A phenylalanine on a β-strand gave this site a hydrophobic landmark amid glutamates and other polar side chains. The target was a bacterial cupin type-2 domain-containing protein, and the binder was a nanobody. All structures and binding effects described here came from computation, and none was observed in an experiment.

Target sequence: MNIFENLPHIEQNSEYFHTLFQKENIEIVKILSNDLQNGEWYNQSEDEWVVLLEGEAQLEFTESARELKKGDYLFIPAYTKHRVSRTSSNALWLAVHFKPSSG

Starting nanobody: QVQLQESGGGLVQAGGSLRLSCAASGNLSSYRAVGWYRQAPGKERELVAGIIGGSSTDYADSVKGRFTISRDNAKNTVYLQMNSLKPEDTAVYYCAVSRFVSALYNGNYLYWGQGTQVTVSS

Predicted complex (target, then binder):
Amino acid sequence: MNIFENLPHIEQNSEYFHTLFQKENIEIVKILSNDLQNGEWYNQSEDEWVVLLEGEAQLEFTESARELKKGDYLFIPAYTKHRVSRTSSNALWLAVHFKPSSG
Amino acid sequence: QVQLQESGGGLVQAGGSLRLSCAASGNLSSYRAVGWYRQAPGKERELVAGIIGGSSTDYADSVKGRFTISRDNAKNTVYLQMNSLKPEDTAVYYCAVSRFVSALYNGNYLYWGQGTQVTVSS
């Protein structure tokens, strides 16, 4: 099994999602983004740990932005408003979504 | 945790258009996978259109080029624009959501709407 294999050809300004693993409250997804511009804002109820495996991207937060290059990772806590504001043509992400602990 | 209510169904002549809406009672942005399904009398429920995130869409072959799924997280609403309707499109249409992307593969959505009837007369 290899994250870099079986990548589809997708149109510009679009994304592709494929679940690599899902059990209970955890989902691991690979995401391919092709020249994405001004992605949707998210305010999700899950924690997210994400790494950029290929390409370049910008993540935008309410009052800041972060440039990402290959190998960069971050943790996005639940209810943190963010979006992918742009990517290169070959951006490949691995994202882990999981519910935060109650309490 | 979320209630879904479809609207916009009704009777339309073949060749006509309808826009279905699905209003979510909660935070739609928590649900990465959204699907529209339909079930005609005597048939199994089938996927019509799915959207993952904001832009990753998939359509049944029978509706490609005629139907468009979209979502507006700010309004907690999902849409299905249906153009060039045919009598074969007559069915009850359901929206469904899941926080899991895998729902589009396996049909296991966390929440389903009540359905809205679409009837296309010839």

Residues are numbered sequentially along each chain, not by an antibody scheme. Each trial edited the current lead, initially the starting nanobody, and was compared with it.

## Trial 1: Asn106Ser

Asn106Ser in CDR3 made predicted binding much weaker. The asparagine had held no steady contact with the target, yet the variant could not be placed with confidence. The contacts did not explain the loss.

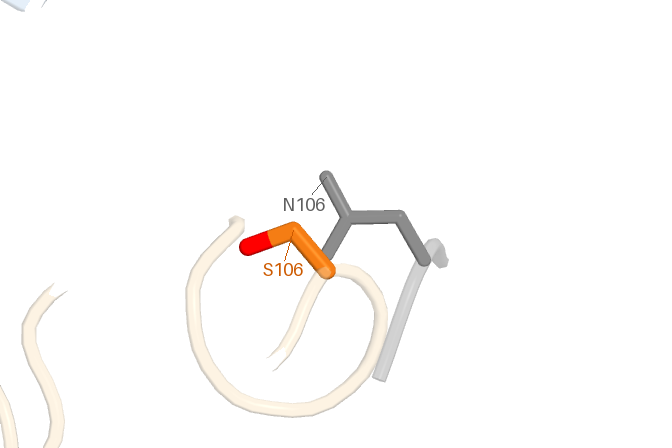
Asn106Ser, with the old side chain gray and the new one orange; target residues, blue in these close-ups, were too distant to draw here. The close-ups each come from a single predicted structure, whose polar contacts are dashed; the description keeps to bonds found in a majority of the models.

## Trial 2: Gly54Phe

Gly54Phe in CDR2 brought a large predicted loss. The glycine backbone had hydrogen-bonded to target Tyr42, and the variant had no reliable pose. A bulky ring may have lacked room, or the loop may have needed glycine's backbone freedom.

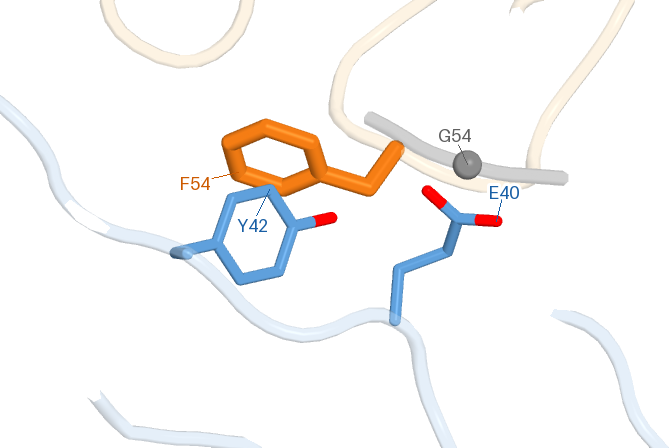
Gly54Phe laid onto the earlier design's pose, beside target Glu40 and Tyr42.

## Trial 3: Ile52Phe

Ile52Phe in CDR2 gave a much poorer predicted binder. Isoleucine had rested against target Phe17, whereas the variant's placement was uncertain. Both side chains are hydrophobic, so size or shape was the likelier problem.

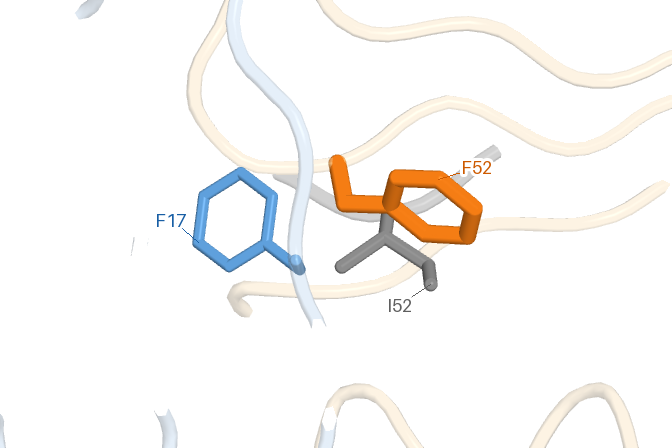
Ile52Phe beside target Phe17.

## Trial 4: Tyr105Phe

With Tyr105Phe in CDR3, predicted affinity decreased sharply. Tyrosine had lain against target Thr19 and hydrogen-bonded to His18 and the backbone of Phe17 and Thr19. No dependable pose emerged without its hydroxyl, suggesting that the starting interface relied on those polar contacts.

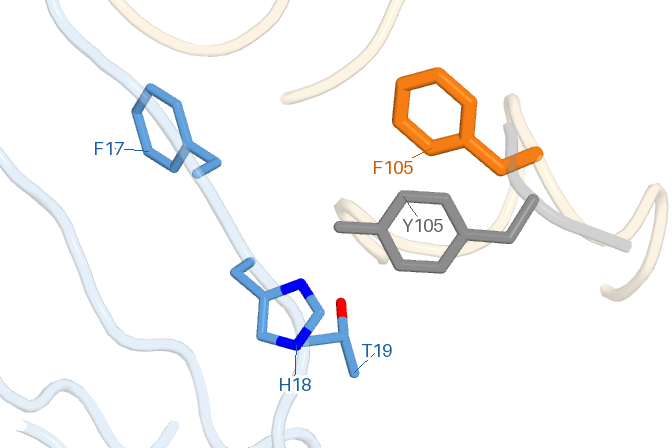
Tyr105Phe with target Phe17, His18 and Thr19.

## Trial 5: Ser29Thr/Arg99Gly

Ser29Thr/Arg99Gly produced a predicted gain and became the current lead. In CDR1, Ser29 had hydrogen-bonded to the backbone of target Asn43, while threonine only brushed that stretch. In CDR3, Arg99 had bonded to the backbone of target Asn25 and formed a salt bridge with Glu46, but it also sat near the positive charge of target Lys99. Glycine made only glancing contact.

Binder Arg32 meanwhile switched its salt bridge from target Glu46 to Glu48 and settled against Tyr42. Relief of charge repulsion or crowding may have helped, but neither edit was tested alone.

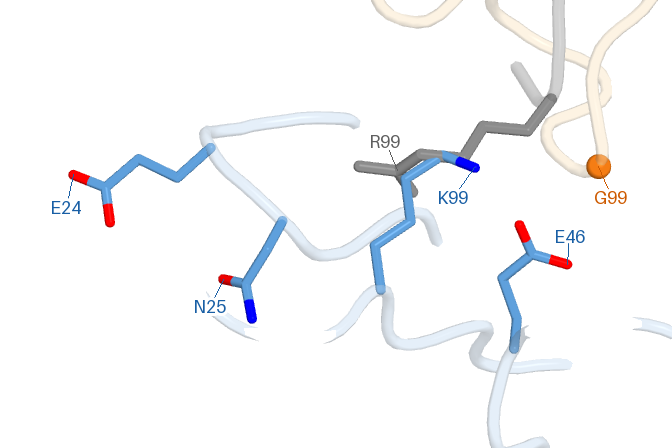
Arg99Gly with target Glu24, Asn25, Glu46 and Lys99.

## Trial 6: Ser55Arg

Predicted binding was stronger with Ser55Arg in CDR2, and the edit was kept. Serine had scarcely reached target residues Asn13 to Glu15. Arginine hydrogen-bonded to target Asn13 and the backbone of Asn13, Gln37 and Asn38, lay along Ser14 and Leu36, and formed a salt bridge with Glu40. Its long chain and positive, hydrogen-donating tip appeared well matched to a loop offering carbonyls and a carboxylate. The gain came even though binder Tyr109 lost its contacts with target Glu24 and Lys99.

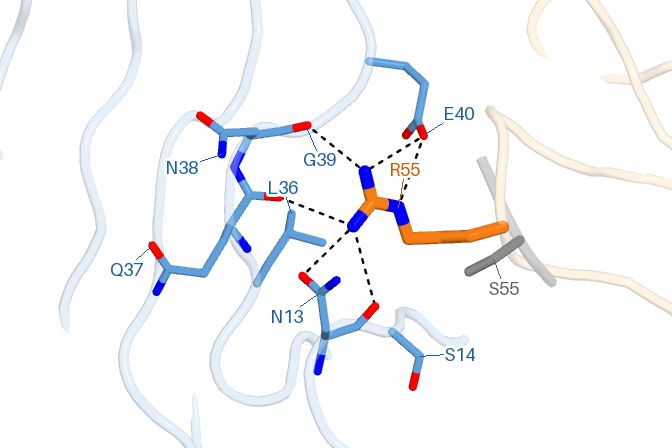
Ser55Arg with target Asn13, Ser14 and Leu36 through Glu40.

## Trial 7: Thr29Pro

Thr29Pro caused a large predicted loss. In the current lead, Thr29 shared a backbone-to-backbone hydrogen bond with target Asn43. Proline kept no lasting contact, the pose shifted, and binder Arg32 lost its salt bridge to target Glu48. Proline lacks an amide hydrogen and restricts the backbone, either of which could have disrupted the pairing.

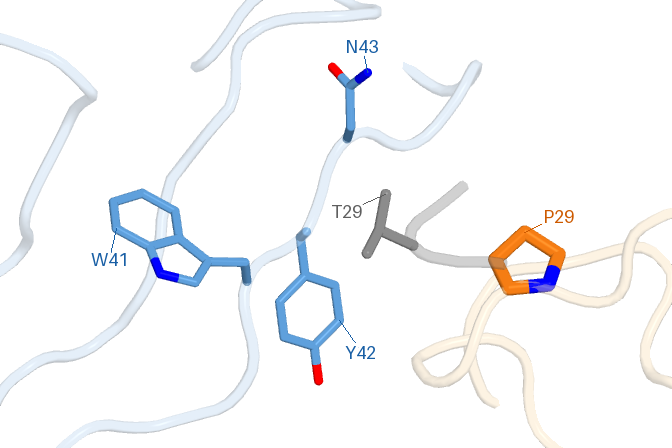
Thr29Pro with target Trp41, Tyr42 and Asn43.

## Trial 8: Arg55Tyr

Arg55Tyr was a far poorer predicted binder. Arginine's hydrogen bonds, packing and salt bridge gave way to a faint touch on target Glu40. A neutral, rigid ring apparently could not replace a flexible cation, despite its bulk.

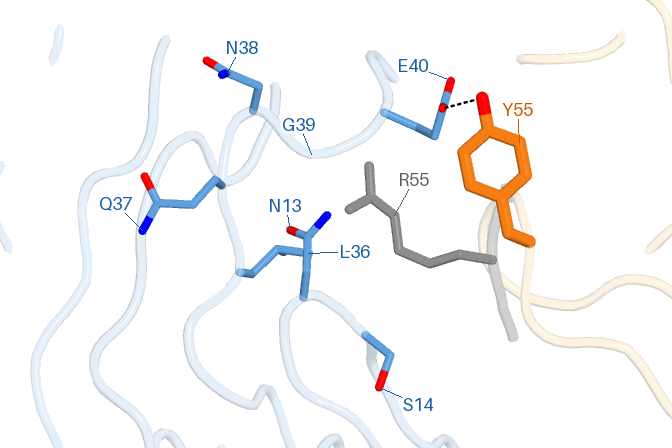
Arg55Tyr with target Asn13, Ser14 and Leu36 through Glu40.

## Trial 9: Tyr105Phe

Tyr105Phe, now made in the current lead, left predicted binding about the same and was not kept. By this stage tyrosine only grazed target Phe17 and Thr19, as did phenylalanine. The hydrogen bonds at stake in trial 4 were already absent, which probably explained why the same edit had become tolerable.

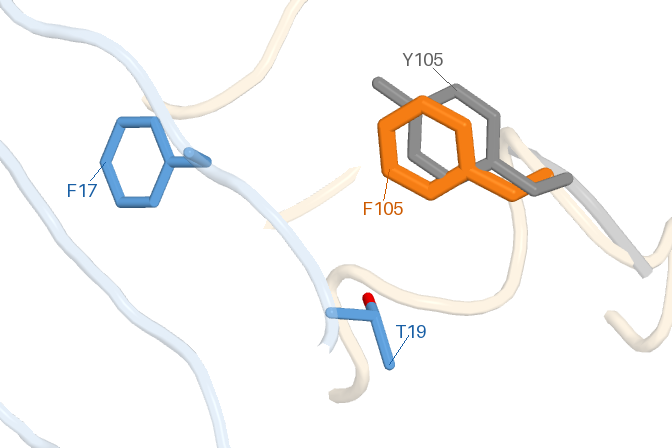
Tyr105Phe with target Phe17 and Thr19.

## Trial 10: Phe100Asn

Phe100Asn in CDR3 decreased predicted affinity greatly. The ring had nestled among target Gln22, Asn25, Ile26, Glu27, Glu46, His97 and Lys99, and the variant could not be positioned reliably. Even polar residues offer carbon surfaces for packing, and a small amide was probably unable to cover them.

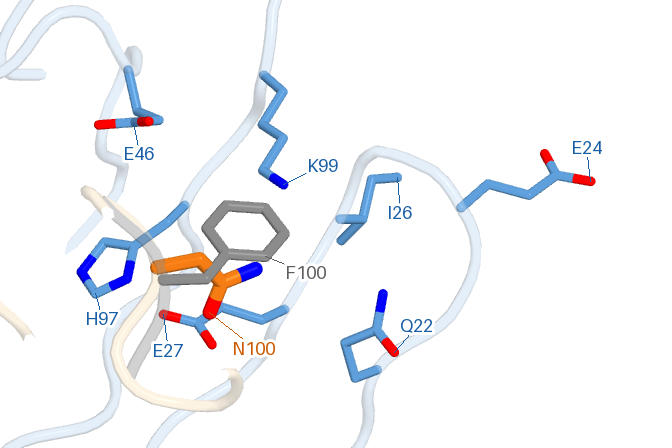
Phe100Asn laid onto the earlier design's pose, among target Gln22, Glu24, Ile26, Glu27, Glu46, His97 and Lys99.

## Trial 11: Ser30Arg

Ser30Arg in CDR1 increased predicted affinity and was carried forward. Arginine preserved serine's hydrogen bond to the backbone of target Asn43 and also reached Tyr79. Arginine often sits favorably against aromatic rings, so this added packing plausibly supplied the gain.

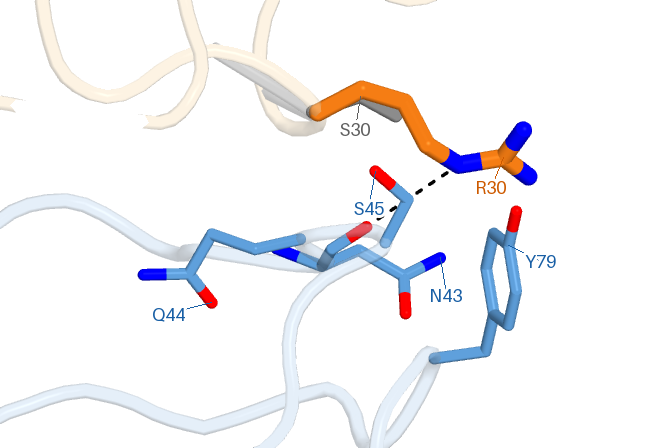
Ser30Arg with target Asn43, Gln44, Ser45 and Tyr79.

## Trial 12: Arg32Gly

Predicted binding was weaker after Arg32Gly in CDR1. Arginine had formed salt bridges with target Glu46 and Glu48, leaned on Gln44 and His97, and hydrogen-bonded to the histidine. Glycine merely skimmed target Tyr42, presumably leaving this acidic patch without a partner.

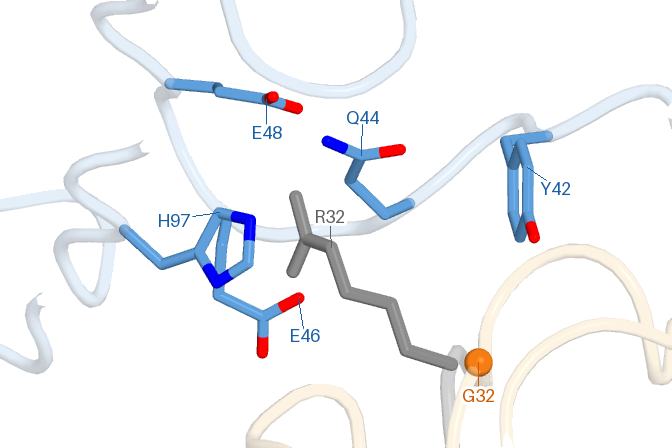
Arg32Gly with target Tyr42, Gln44, Glu46, Glu48 and His97.

## Trial 13: Ile52Val

Ile52Val left predicted affinity essentially unchanged, and isoleucine stayed. Both side chains packed against target Phe17. Together with trial 3, this suggested that the position accepted a smaller branched side chain more readily than a larger aromatic one.

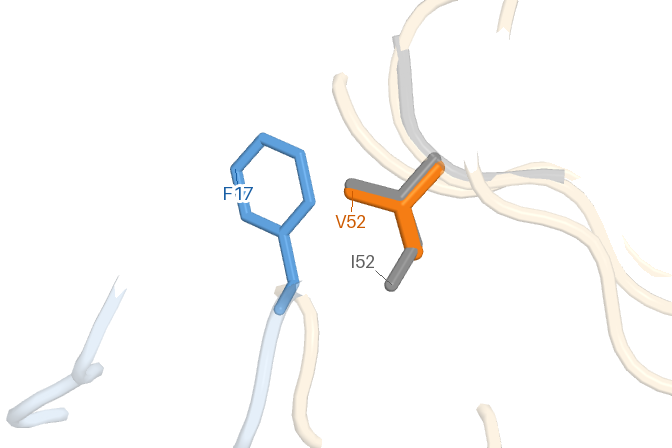
Ile52Val beside target Phe17.

## Trial 14: Val34Ala

Val34Ala in CDR1 gave a better predicted binder, which became the current lead. Neither residue contacted the target consistently. Elsewhere, binder Arg32, Asn108 and Tyr109 gained hydrogen bonds to target Gln44, Gln22 and the Glu24 backbone, respectively, while Arg32 lost its salt bridge to target Glu46. The effect was presumably indirect, perhaps through how the loops settled.

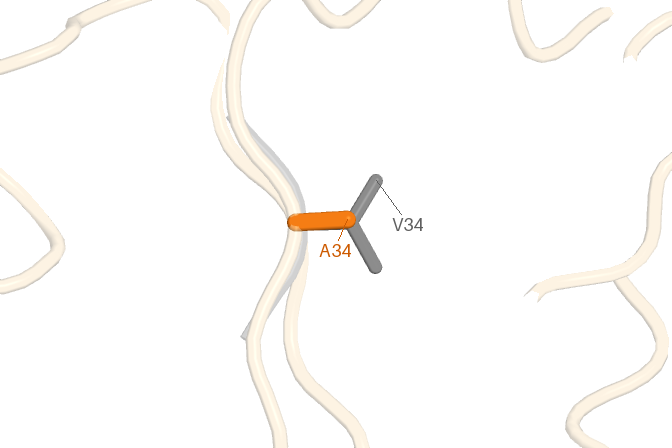
Val34Ala, with no target residue near enough to draw.

## Trial 15: Gly53Gln

Gly53Gln in CDR2 made little difference to predicted binding and was set aside. Glycine had hardly met target Glu40 and Tyr42, whereas glutamine packed against Phe17 and Tyr42. Some other contacts formed too, but binder Arg32 lost its packing on target Tyr42 and its bond to Gln44, and binder Gly54 lost its bond to target Glu40. These exchanges may have cancelled out.

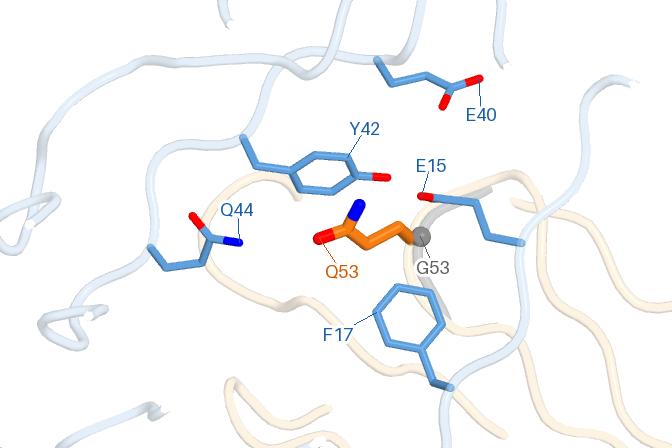
Gly53Gln with target Glu15, Phe17, Glu40, Tyr42 and Gln44.

## Trial 16: Arg32Tyr/Ser98Asp

Arg32Tyr/Ser98Asp led to a large predicted loss. Tyrosine still packed against target Tyr42 and His97, but the salt bridge to Glu48 became a hydrogen bond. In CDR3, Asp98 turned serine's marginal contact with target Lys99 into a salt bridge, while binder Asn106 and Asn108 lost their bonds to target Gln22. Making the binder more negative may have suited this acidic surface poorly, though the edits' effects could not be separated.

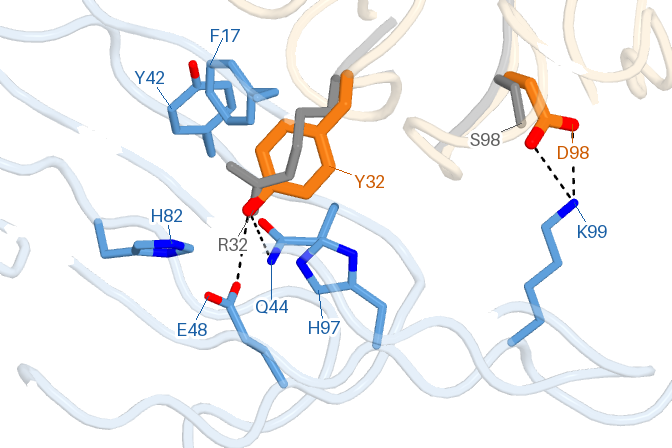
Arg32Tyr/Ser98Asp with target residues including Tyr42, Gln44, Glu48, His97 and Lys99.

## Trial 17: Ser102Arg/Asn106Ser

With Ser102Arg/Asn106Ser in CDR3, predicted binding was far weaker. Arg102 kept its backbone hydrogen bond to target Glu27 but lost serine's side-chain bond to it and the packing on Gln22. Ser106 lacked asparagine's bond to target Gln22, and binder Phe100 lost part of its packing. Arginine may have crowded the loop, but Asn106Ser had already been damaging alone in the starting design.

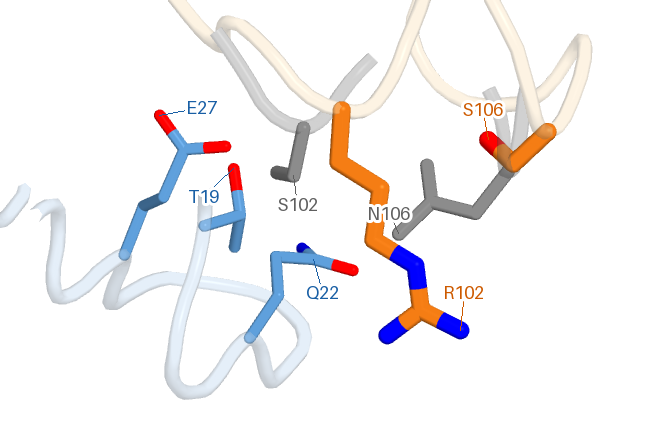
Ser102Arg/Asn106Ser with target Thr19, Gln22 and Glu27.

## Trial 18: Ser102Asn/Tyr109Asn

Ser102Asn/Tyr109Asn in CDR3 decreased predicted affinity. Asn102 gained a backbone hydrogen bond to target Thr19 but lacked serine's side-chain bond to Glu27. Tyr109 had bonded to the backbone of target Glu24 and rested on Glu24 and Lys99, which the shorter asparagine only just reached. Either edit could have been responsible.

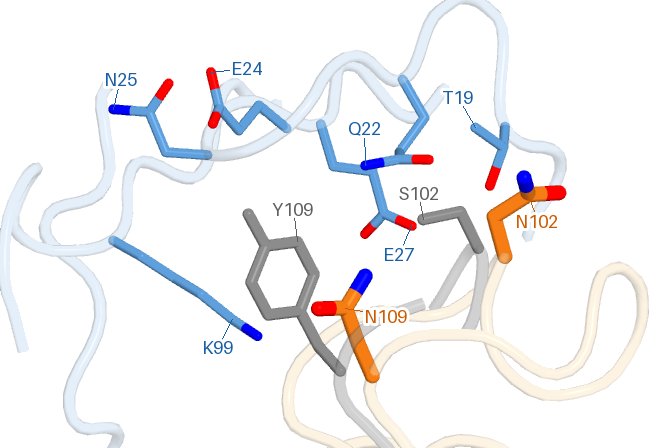
Ser102Asn/Tyr109Asn with target Thr19, Gln22, Glu24, Asn25, Glu27 and Lys99.

## The final design

The best design overall came from trial 14 and carried Ser29Thr/Ser30Arg/Val34Ala/Ser55Arg/Arg99Gly. Its predicted binding was much stronger than that of the starting nanobody, and its interface was modelled with confidence.

Final sequence: QVQLQESGGGLVQAGGSLRLSCAASGNLTRYRAAGWYRQAPGKERELVAGIIGGRSTDYADSVKGRFTISRDNAKNTVYLQMNSLKPEDTAVYYCAVSGFVSALYNGNYLYWGQGTQVTVSS

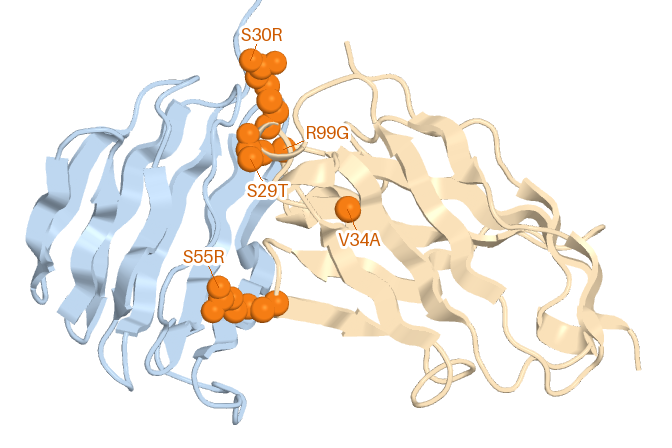
The final complex, with the target pale blue, the binder pale orange and the side chains that differ from the start as orange spheres.

The predictions favored arginine at binder positions with a suitable partner in reach: 55 for target Glu40 and nearby backbone groups, 32 for target Glu48, and 30 for target Tyr79. They favored an aromatic ring at binder position 100 and a branched aliphatic side chain at 52, which joined binder Val101 against target Phe17. In the binder's CDR3, Ser102, Asn106, Asn108 and Tyr109 supplied hydrogen bonds along the target stretch from Gln22 to Glu27. Small residues suited binder positions 34 and 54, and Gly99 was favored in combination with Thr29.

The predictions argued against phenylalanine at binder positions 52 and 54, proline at 29, serine at 106, asparagine at 100, and removing the charge at 32 or 55. Larger residues at 102 also fared poorly, though they were tried only alongside other edits.